The starting design is a 116-residue nanobody (VHH) modelled against a CHY-type domain-containing protein. Every structure here is computed, and each effect on binding is judged from the modelled interface rather than measured.

Target sequence: MPTIQGFPIDDETRCIHYQQEIDVVAIQFACCGQFYPCYKCHAESVGHEIKTWPKSEFGANAIYCGKCRKTMAISDYLEKGECTHCGTRFNPGCARHYHIYFDV

Starting nanobody: EVQLVESGGGLVQAGGSLGLSCSASGLTISDAWMGWYRQAPGKQREFVARINGLGFTYYADTVKGRFTISRDNAKNTVYLQMNSLKPEDTAVYYCSSYDEYGNDYWGQGTLVTVSS

Predicted complex (target, then binder):
Amino acid sequence: MPTIQGFPIDDETRCIHYQQEIDVVAIQFACCGQFYPCYKCHAESVGHEIKTWPKSEFGANAIYCGKCRKTMAISDYLEKGECTHCGTRFNPGCARHYHIYFDV
Amino acid sequence: EVQLVESGGGLVQAGGSLGLSCSASGLTISDAWMGWYRQAPGKQREFVARINGLGFTYYADTVKGRFTISRDNAKNTVYLQMNSLKPEDTAVYYCSSYDEYGNDYWGQGTLVTVSS
Repeated sequence: MPTIQGFPIDDETRCIHYQQEIDVVAIQFACCGQFYPCYKCHAESVGHEIKTWPKSEFGANAIYCGKCRKTMAISDYLEKGECTHCGTRFNPGCARHYHIYFDV
Repeated sequence: EVQLVESGGGLVQAGGSLGLSCSASGLTISDAWMGWYRQAPGKQREFVARINGLGFTYYADTVKGRFTISRDNAKNTVYLQMNSLKPEDTAVYYCSSYDEYGNDYWGQGTLVTVSS
């Protein structure tokens, strides 16, 4: 199980920036390979330039579900919006920020 | 107040096509997962298709290749284009949304009847 960096406030990856019940995802960042609850946590923790995942790498298990603590593919996250293992639905508002993480 | 209003239902012959639309008010569809479900008489409501704010789509296996979900953000409207219709596609079709606050909303439904 990956270690969640940044500023999580609970065991389900809610963080100081995003605290709604459905804010239960963490993202592995292409630039460093570390998992953060959100891009703000990453930006406030590191000094390096952020990089997006290219479309050819959307098969990577870079999406962490805070409910069941398993990882899933980027492509499934973008297409389904829910955990492929436990079925919990992720916050749909995150779509506004997908371009920060992924080449979309 | 959130409202989802479906339209476009009707009677169509097997092999034919029909387009449904869902007009949303009280929410911005680009911030929500929008979708279609259907319910035949005496059956459980089943998933048909969904689309997110970036246009990523997902379909039930029973409709993949025949149905297309799309959206028009400027009109705040979601569409379901149904091709190669079969009698087993007969159902009441419901528009659905799952918003950024975790709320589910449903339309009143529109009846699609596919005759053999």

Numbering runs sequentially along each chain, with no antibody scheme. In the binder's CDR1, D31 forms a salt bridge with target R96, and W33 rests against target K80, G81 and P92. In CDR2, R50 lies against target K80, hydrogen-bonds to its backbone and pairs with target E82, while N52 hydrogen-bonds to the backbone of target L78. Binder L54 meets target Y98, F56 covers target L78 and E79, and Y58 leans on target K80.

In CDR3, the binder's own Y98 sits against target R89 and P92. Binder E100 makes a backbone hydrogen bond to target N91 and a salt bridge with target R96, Y101 touches target Q20, and D104 pairs with target R89. Each step changes the best binder so far, called the baseline, and is compared with it.

What is the expected binding outcome of Y98F relative to the starting design?

Result: Binding is predicted to improve. Without its hydroxyl, the CDR3 ring keeps target R89 and P92 and also reaches I22, although binder N52 loses its hydrogen bond to target L78. A fully nonpolar ring probably suits the isoleucine and proline around it. Y98F enters the baseline.

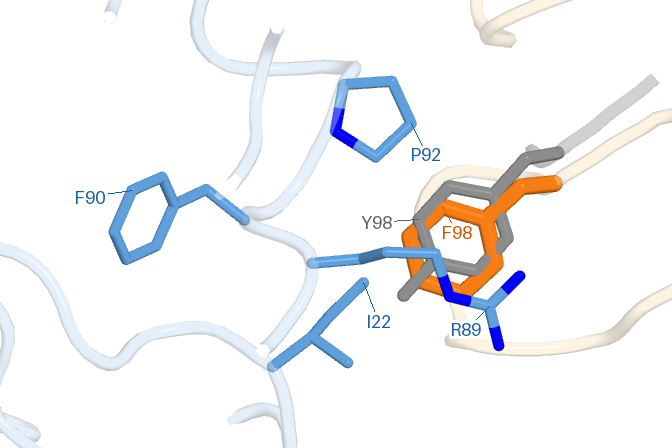
Y98F is shown with target I22, R89, F90 and P92, with the old side chain gray, the new one orange and target residues blue. Only one of the repeated predictions is pictured each time, with dashes for its possible hydrogen bonds; the discussion ignores those that don't recur across predictions.

Is Y58W/E100L expected to increase affinity?

Result: No, a large decrease is expected. Binder Y58 lies against target K80 in the baseline, and E100 engages target N91 and R96, but the variant cannot be placed reliably. Leucine cannot form the salt bridge and tryptophan adds bulk, so either change could be responsible. Neither is kept.

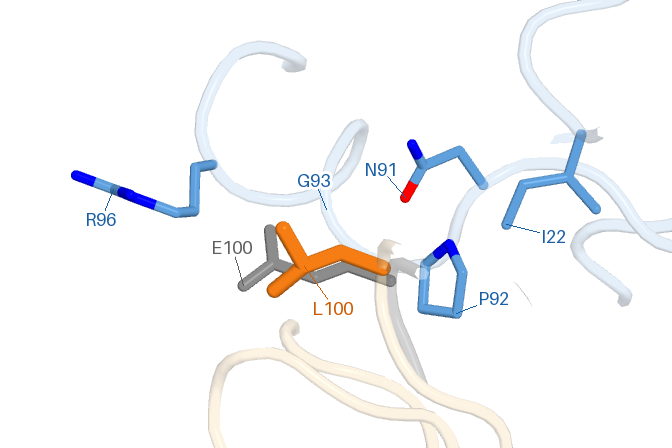
E100L is shown with target I22, N91, P92, G93 and R96.

How does binding shift, if at all, with D104E?

Result: Predicted binding shifts downward. Both acids form a salt bridge from CDR3 to target R89, so the contacts do not explain the loss. Glutamate's longer side chain may be harder to hold in position. D104 stays.

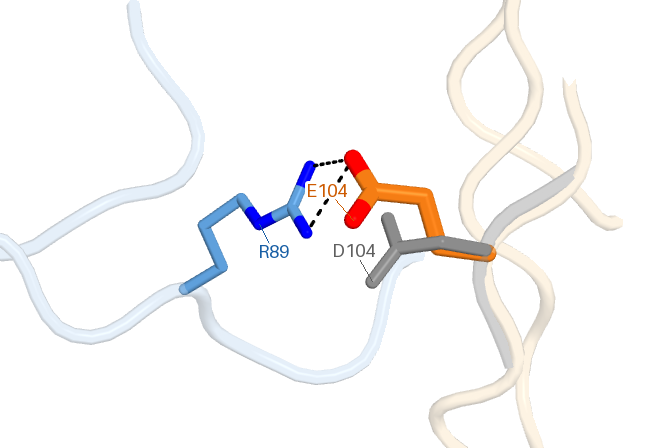
D104E is shown beside target R89.

What effect does Y58H have on binding?

Result: The modelled effect is neutral. Histidine rests against target K80 as tyrosine does, suggesting that a smaller, more polar ring serves about equally well at this CDR2 position. The baseline keeps Y58.

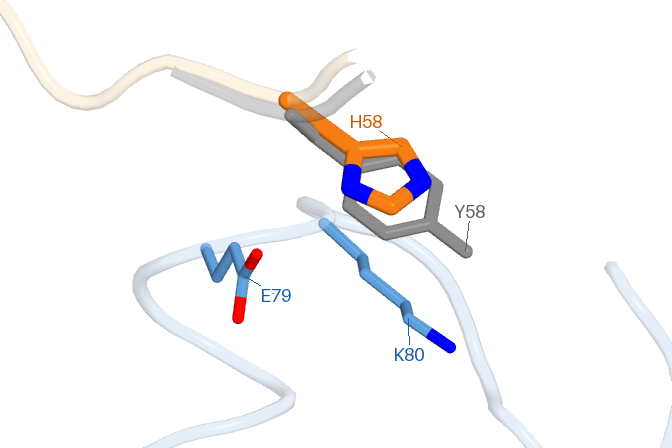
Y58H is shown with target E79 and K80.

How is A32G/F98L expected to compare with the baseline?

Result: Binding is predicted to be greatly impaired. In the baseline, binder A32 only grazes target P92, while F98 contacts target I22, R89 and P92. The variant has no dependable binding arrangement. Glycine may loosen CDR1, or leucine may fill the ring's space poorly, and this step cannot separate the two. Both are dropped.

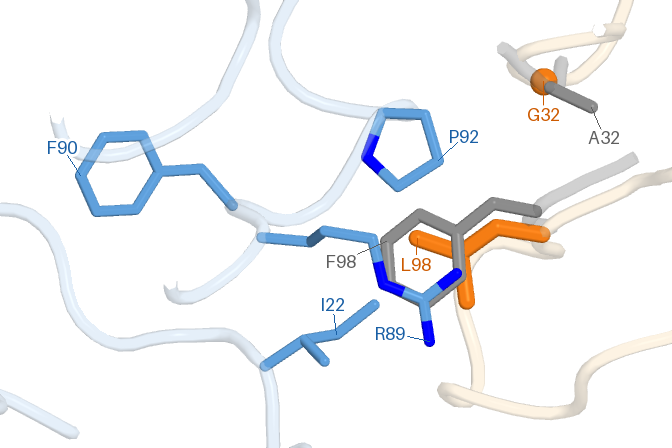
F98L and A32G are shown with target I22, R89, F90 and P92.

Should G102H be expected to raise affinity?

Result: No, a steep decrease is predicted. Binder G102 just brushes target I22, and with histidine there the complex becomes uncertain. Perhaps the side chain lacks room, or CDR3 needs a backbone shape that glycine adopts more easily. G102 stays.

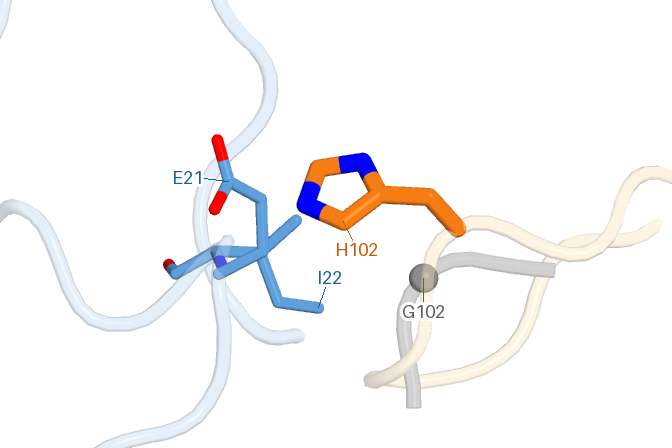
G102H, laid onto the earlier design's pose, is shown with target E21 and I22.

Which way, if any, does binding move with Y58R?

Result: Predicted binding stays about level. Position 58 exchanges its contact with target K80 for a salt bridge with target E82, and binder W33 also loses touch with K80. Gains and losses may cancel, so a new salt bridge need not improve the whole interface. The baseline is unchanged.

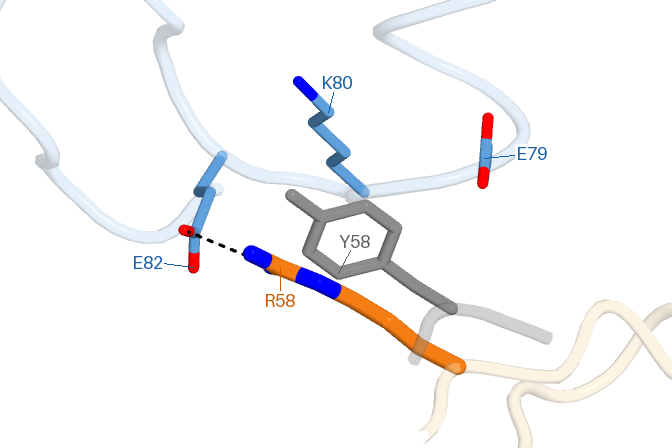
Y58R is shown with target E79, K80 and E82.

How does F98W affect binding?

Result: The predicted effect is strongly unfavorable. Phenylalanine fits against target I22, R89 and P92, whereas the tryptophan variant finds no convincing placement. Both residues are aromatic, which suggests that the larger ring system is the wrong size or shape for this patch. F98 stays.

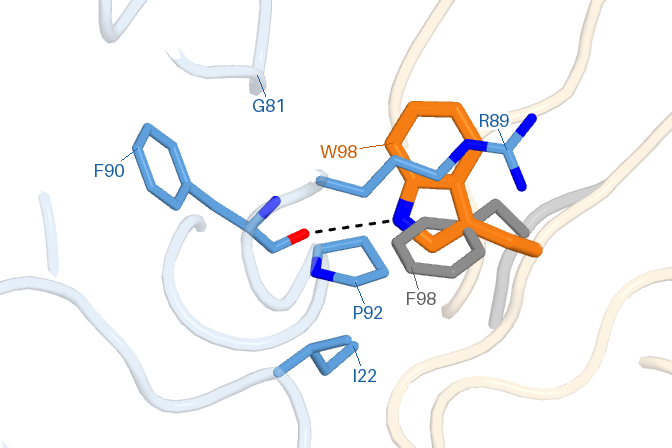
F98W is shown with target I22, G81, R89, F90 and P92.

What outcome is expected for N52I relative to the baseline?

Result: Binding is predicted to improve greatly. In the baseline, binder N52 only skims target L78, A95 and Y98, whereas isoleucine settles against target K80. It plausibly replaces an underused polar group in CDR2 with nonpolar surface that suits the lysine's hydrocarbon stem.

The surrounding contacts also rearrange. Binder D31 adds packing against target R96, and W33 leaves target K80 for E82 and R89. Binder R50 loses its hydrogen bond to target K80 and its salt bridge with target E82. N52I joins Y98F in the baseline.

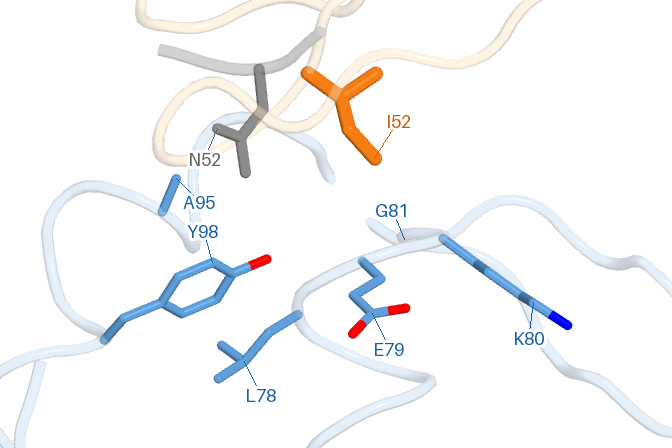
N52I is shown with target L78, E79, K80, G81, A95 and Y98.

Is higher affinity expected from Y58D/D99N?

Result: Yes, an increase is expected. Binder Y58, which by now lies against target E79 and hydrogen-bonds to its backbone, gives way to an aspartate with no lasting target contact. Position 99 in CDR3 only grazes target I22 and P92, before and after.

The benefit may be indirect: binder R50 regains its hydrogen bond to target K80 and its salt bridge with target E82, while binder W33 loses contact with E82. This step alone cannot credit either change. Both enter the baseline.

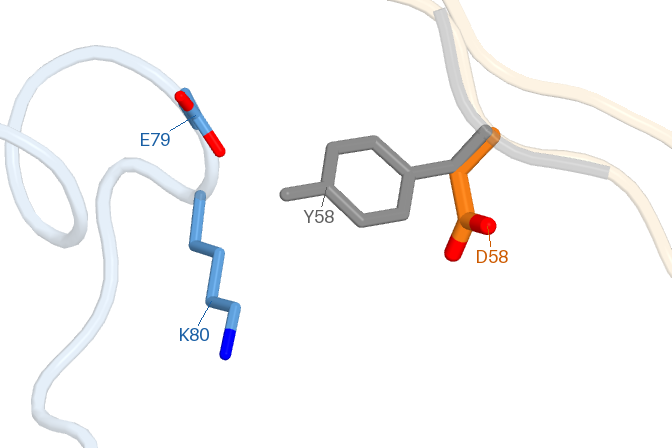
Y58D is shown with target E79 and K80.

Does binding shift with F56L/E100L?

Result: It shifts far downward in the prediction. Baseline F56 covers target L78 and E79, and E100 engages target N91 and R96. The variant's placement is too uncertain to read contacts from. Both pairs containing E100L fare badly, which casts suspicion on it, but losing the F56 ring could also matter. Neither change is kept.

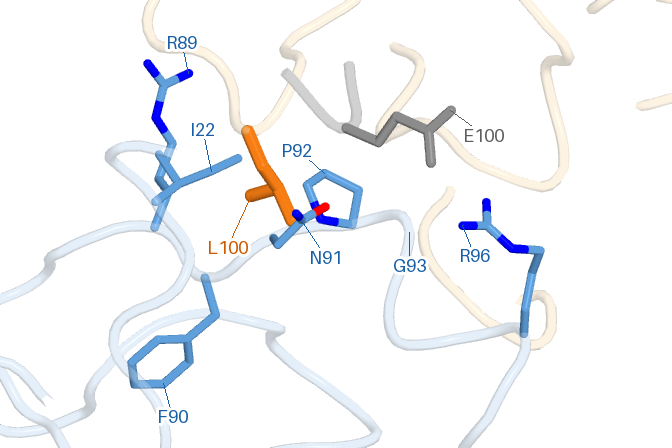
E100L, laid onto the earlier design's pose, is shown with target I22, R89, F90, N91, P92, G93 and R96.

What is the effect of N99D on binding?

Result: Predicted binding is essentially unaltered. Either residue makes only glancing contact with target I22 and P92. Because this reversal leaves D58 in place, it points to Y58D as the likely source of the gain from Y58D/D99N. The baseline retains N99.

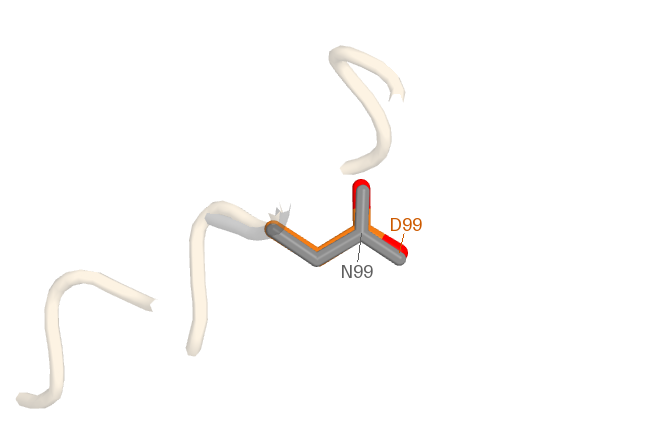
N99D is shown with no target residue close enough to be drawn.

Where is E100S expected to stand relative to the baseline?

Result: Binding is predicted to be impaired. Serine preserves the backbone hydrogen bond to target N91 but loses the salt bridge with target R96. Made alone, this change is the clearest evidence that the acidic side chain itself contributes. E100 stays.

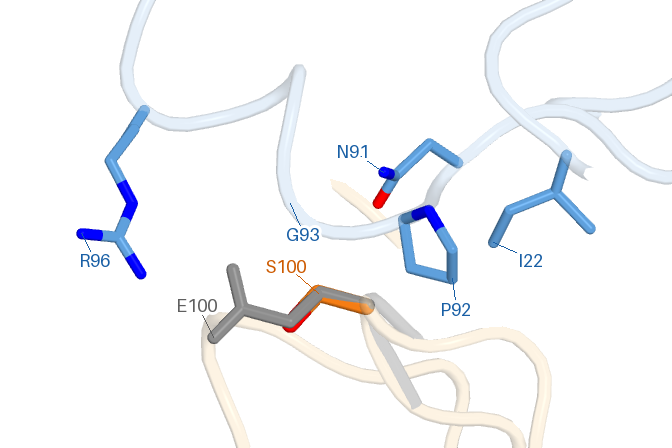
E100S is shown with target I22, N91, P92, G93 and R96.

Is W33E/F98W expected to increase affinity?

Result: No, a large decrease is expected. Baseline W33 contacts target G81, R89 and P92, and F98 contacts target I22, R89 and P92. No trustworthy arrangement emerges for the variant. F98W alone is already very damaging in an earlier baseline, so the cost of replacing W33 with an acid remains unknown. Both changes are dropped.

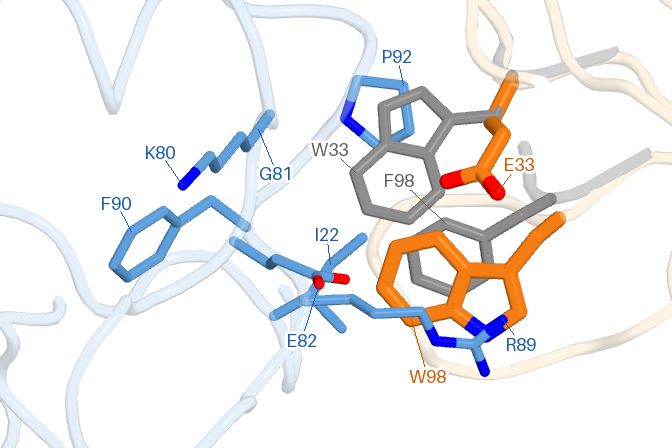
W33E and F98W, laid onto the earlier design's pose, are shown with target I22, K80, G81, E82, R89, F90 and P92.

How does binding move, if at all, with I52N/F98Y?

Result: Predicted binding falls sharply. The baseline sets I52 against target K80 and F98 against target I22, R89 and P92. With the more polar starting residues restored, the binder cannot be positioned with confidence. This agrees with the earlier gains at both sites, although the loss cannot be divided between them. The baseline stands.

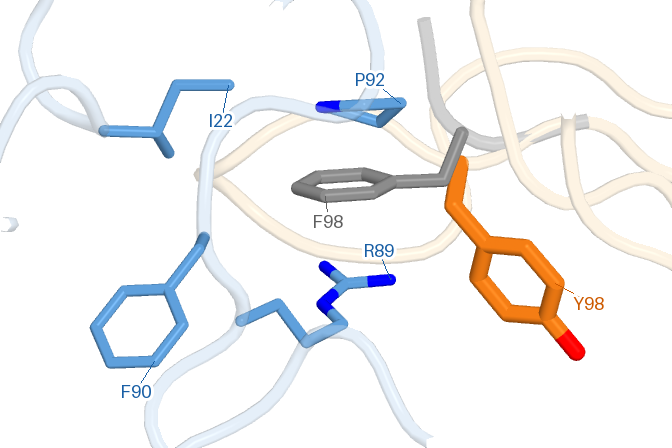
F98Y, laid onto the earlier design's pose, is shown with target I22, R89, F90 and P92.

What does F98M do to binding?

Result: Modelled binding suffers greatly. Methionine keeps target R89 and P92 but loses I22. New contacts from binder W33 to target E82 and from binder Y101 to target Q20 do not compensate. A flexible nonpolar chain seems a poor substitute for the flat, rigid ring. F98 stays.

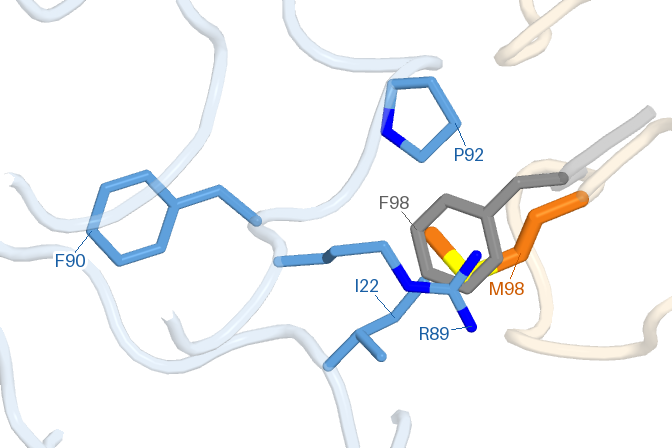
F98M is shown with target I22, R89, F90 and P92.

The best design overall carries N52I/Y58D/Y98F/D99N. It is predicted to bind far better than the starting nanobody, and its interface is modelled with confidence.

Final sequence: EVQLVESGGGLVQAGGSLGLSCSASGLTISDAWMGWYRQAPGKQREFVARIIGLGFTDYADTVKGRFTISRDNAKNTVYLQMNSLKPEDTAVYYCSSFNEYGNDYWGQGTLVTVSS

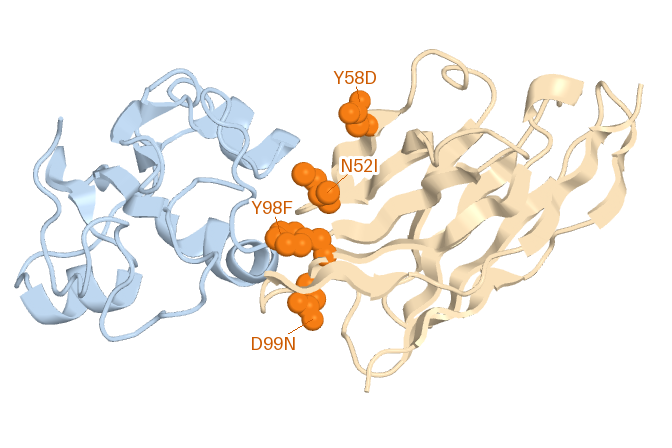
The whole final complex is shown with the target pale blue, the binder pale orange and the side chains that differ from the start as orange spheres.

For this target, the predictions favor closely fitted nonpolar side chains supported by salt bridges. Binder position 98 does best with phenylalanine against target I22, R89 and P92, and position 52 prefers isoleucine to asparagine beside target K80. Acidic binder residues meet the target's arginines, D31 and E100 at R96 and D104 at R89, while binder R50 engages target E82 and the K80 backbone. Aspartate appears useful at binder position 58 despite having no steady target contact, and position 99 accepts asparagine or aspartate.

Further packing comes from binder W33 on target G81, R89 and P92, L54 on target Y98 and V104, and F56 on target L78 and E79, though none of these is changed alone. The predictions argue against tyrosine, tryptophan or methionine at binder position 98, removing the acid at 100, lengthening the acid at 104, and putting histidine in place of G102.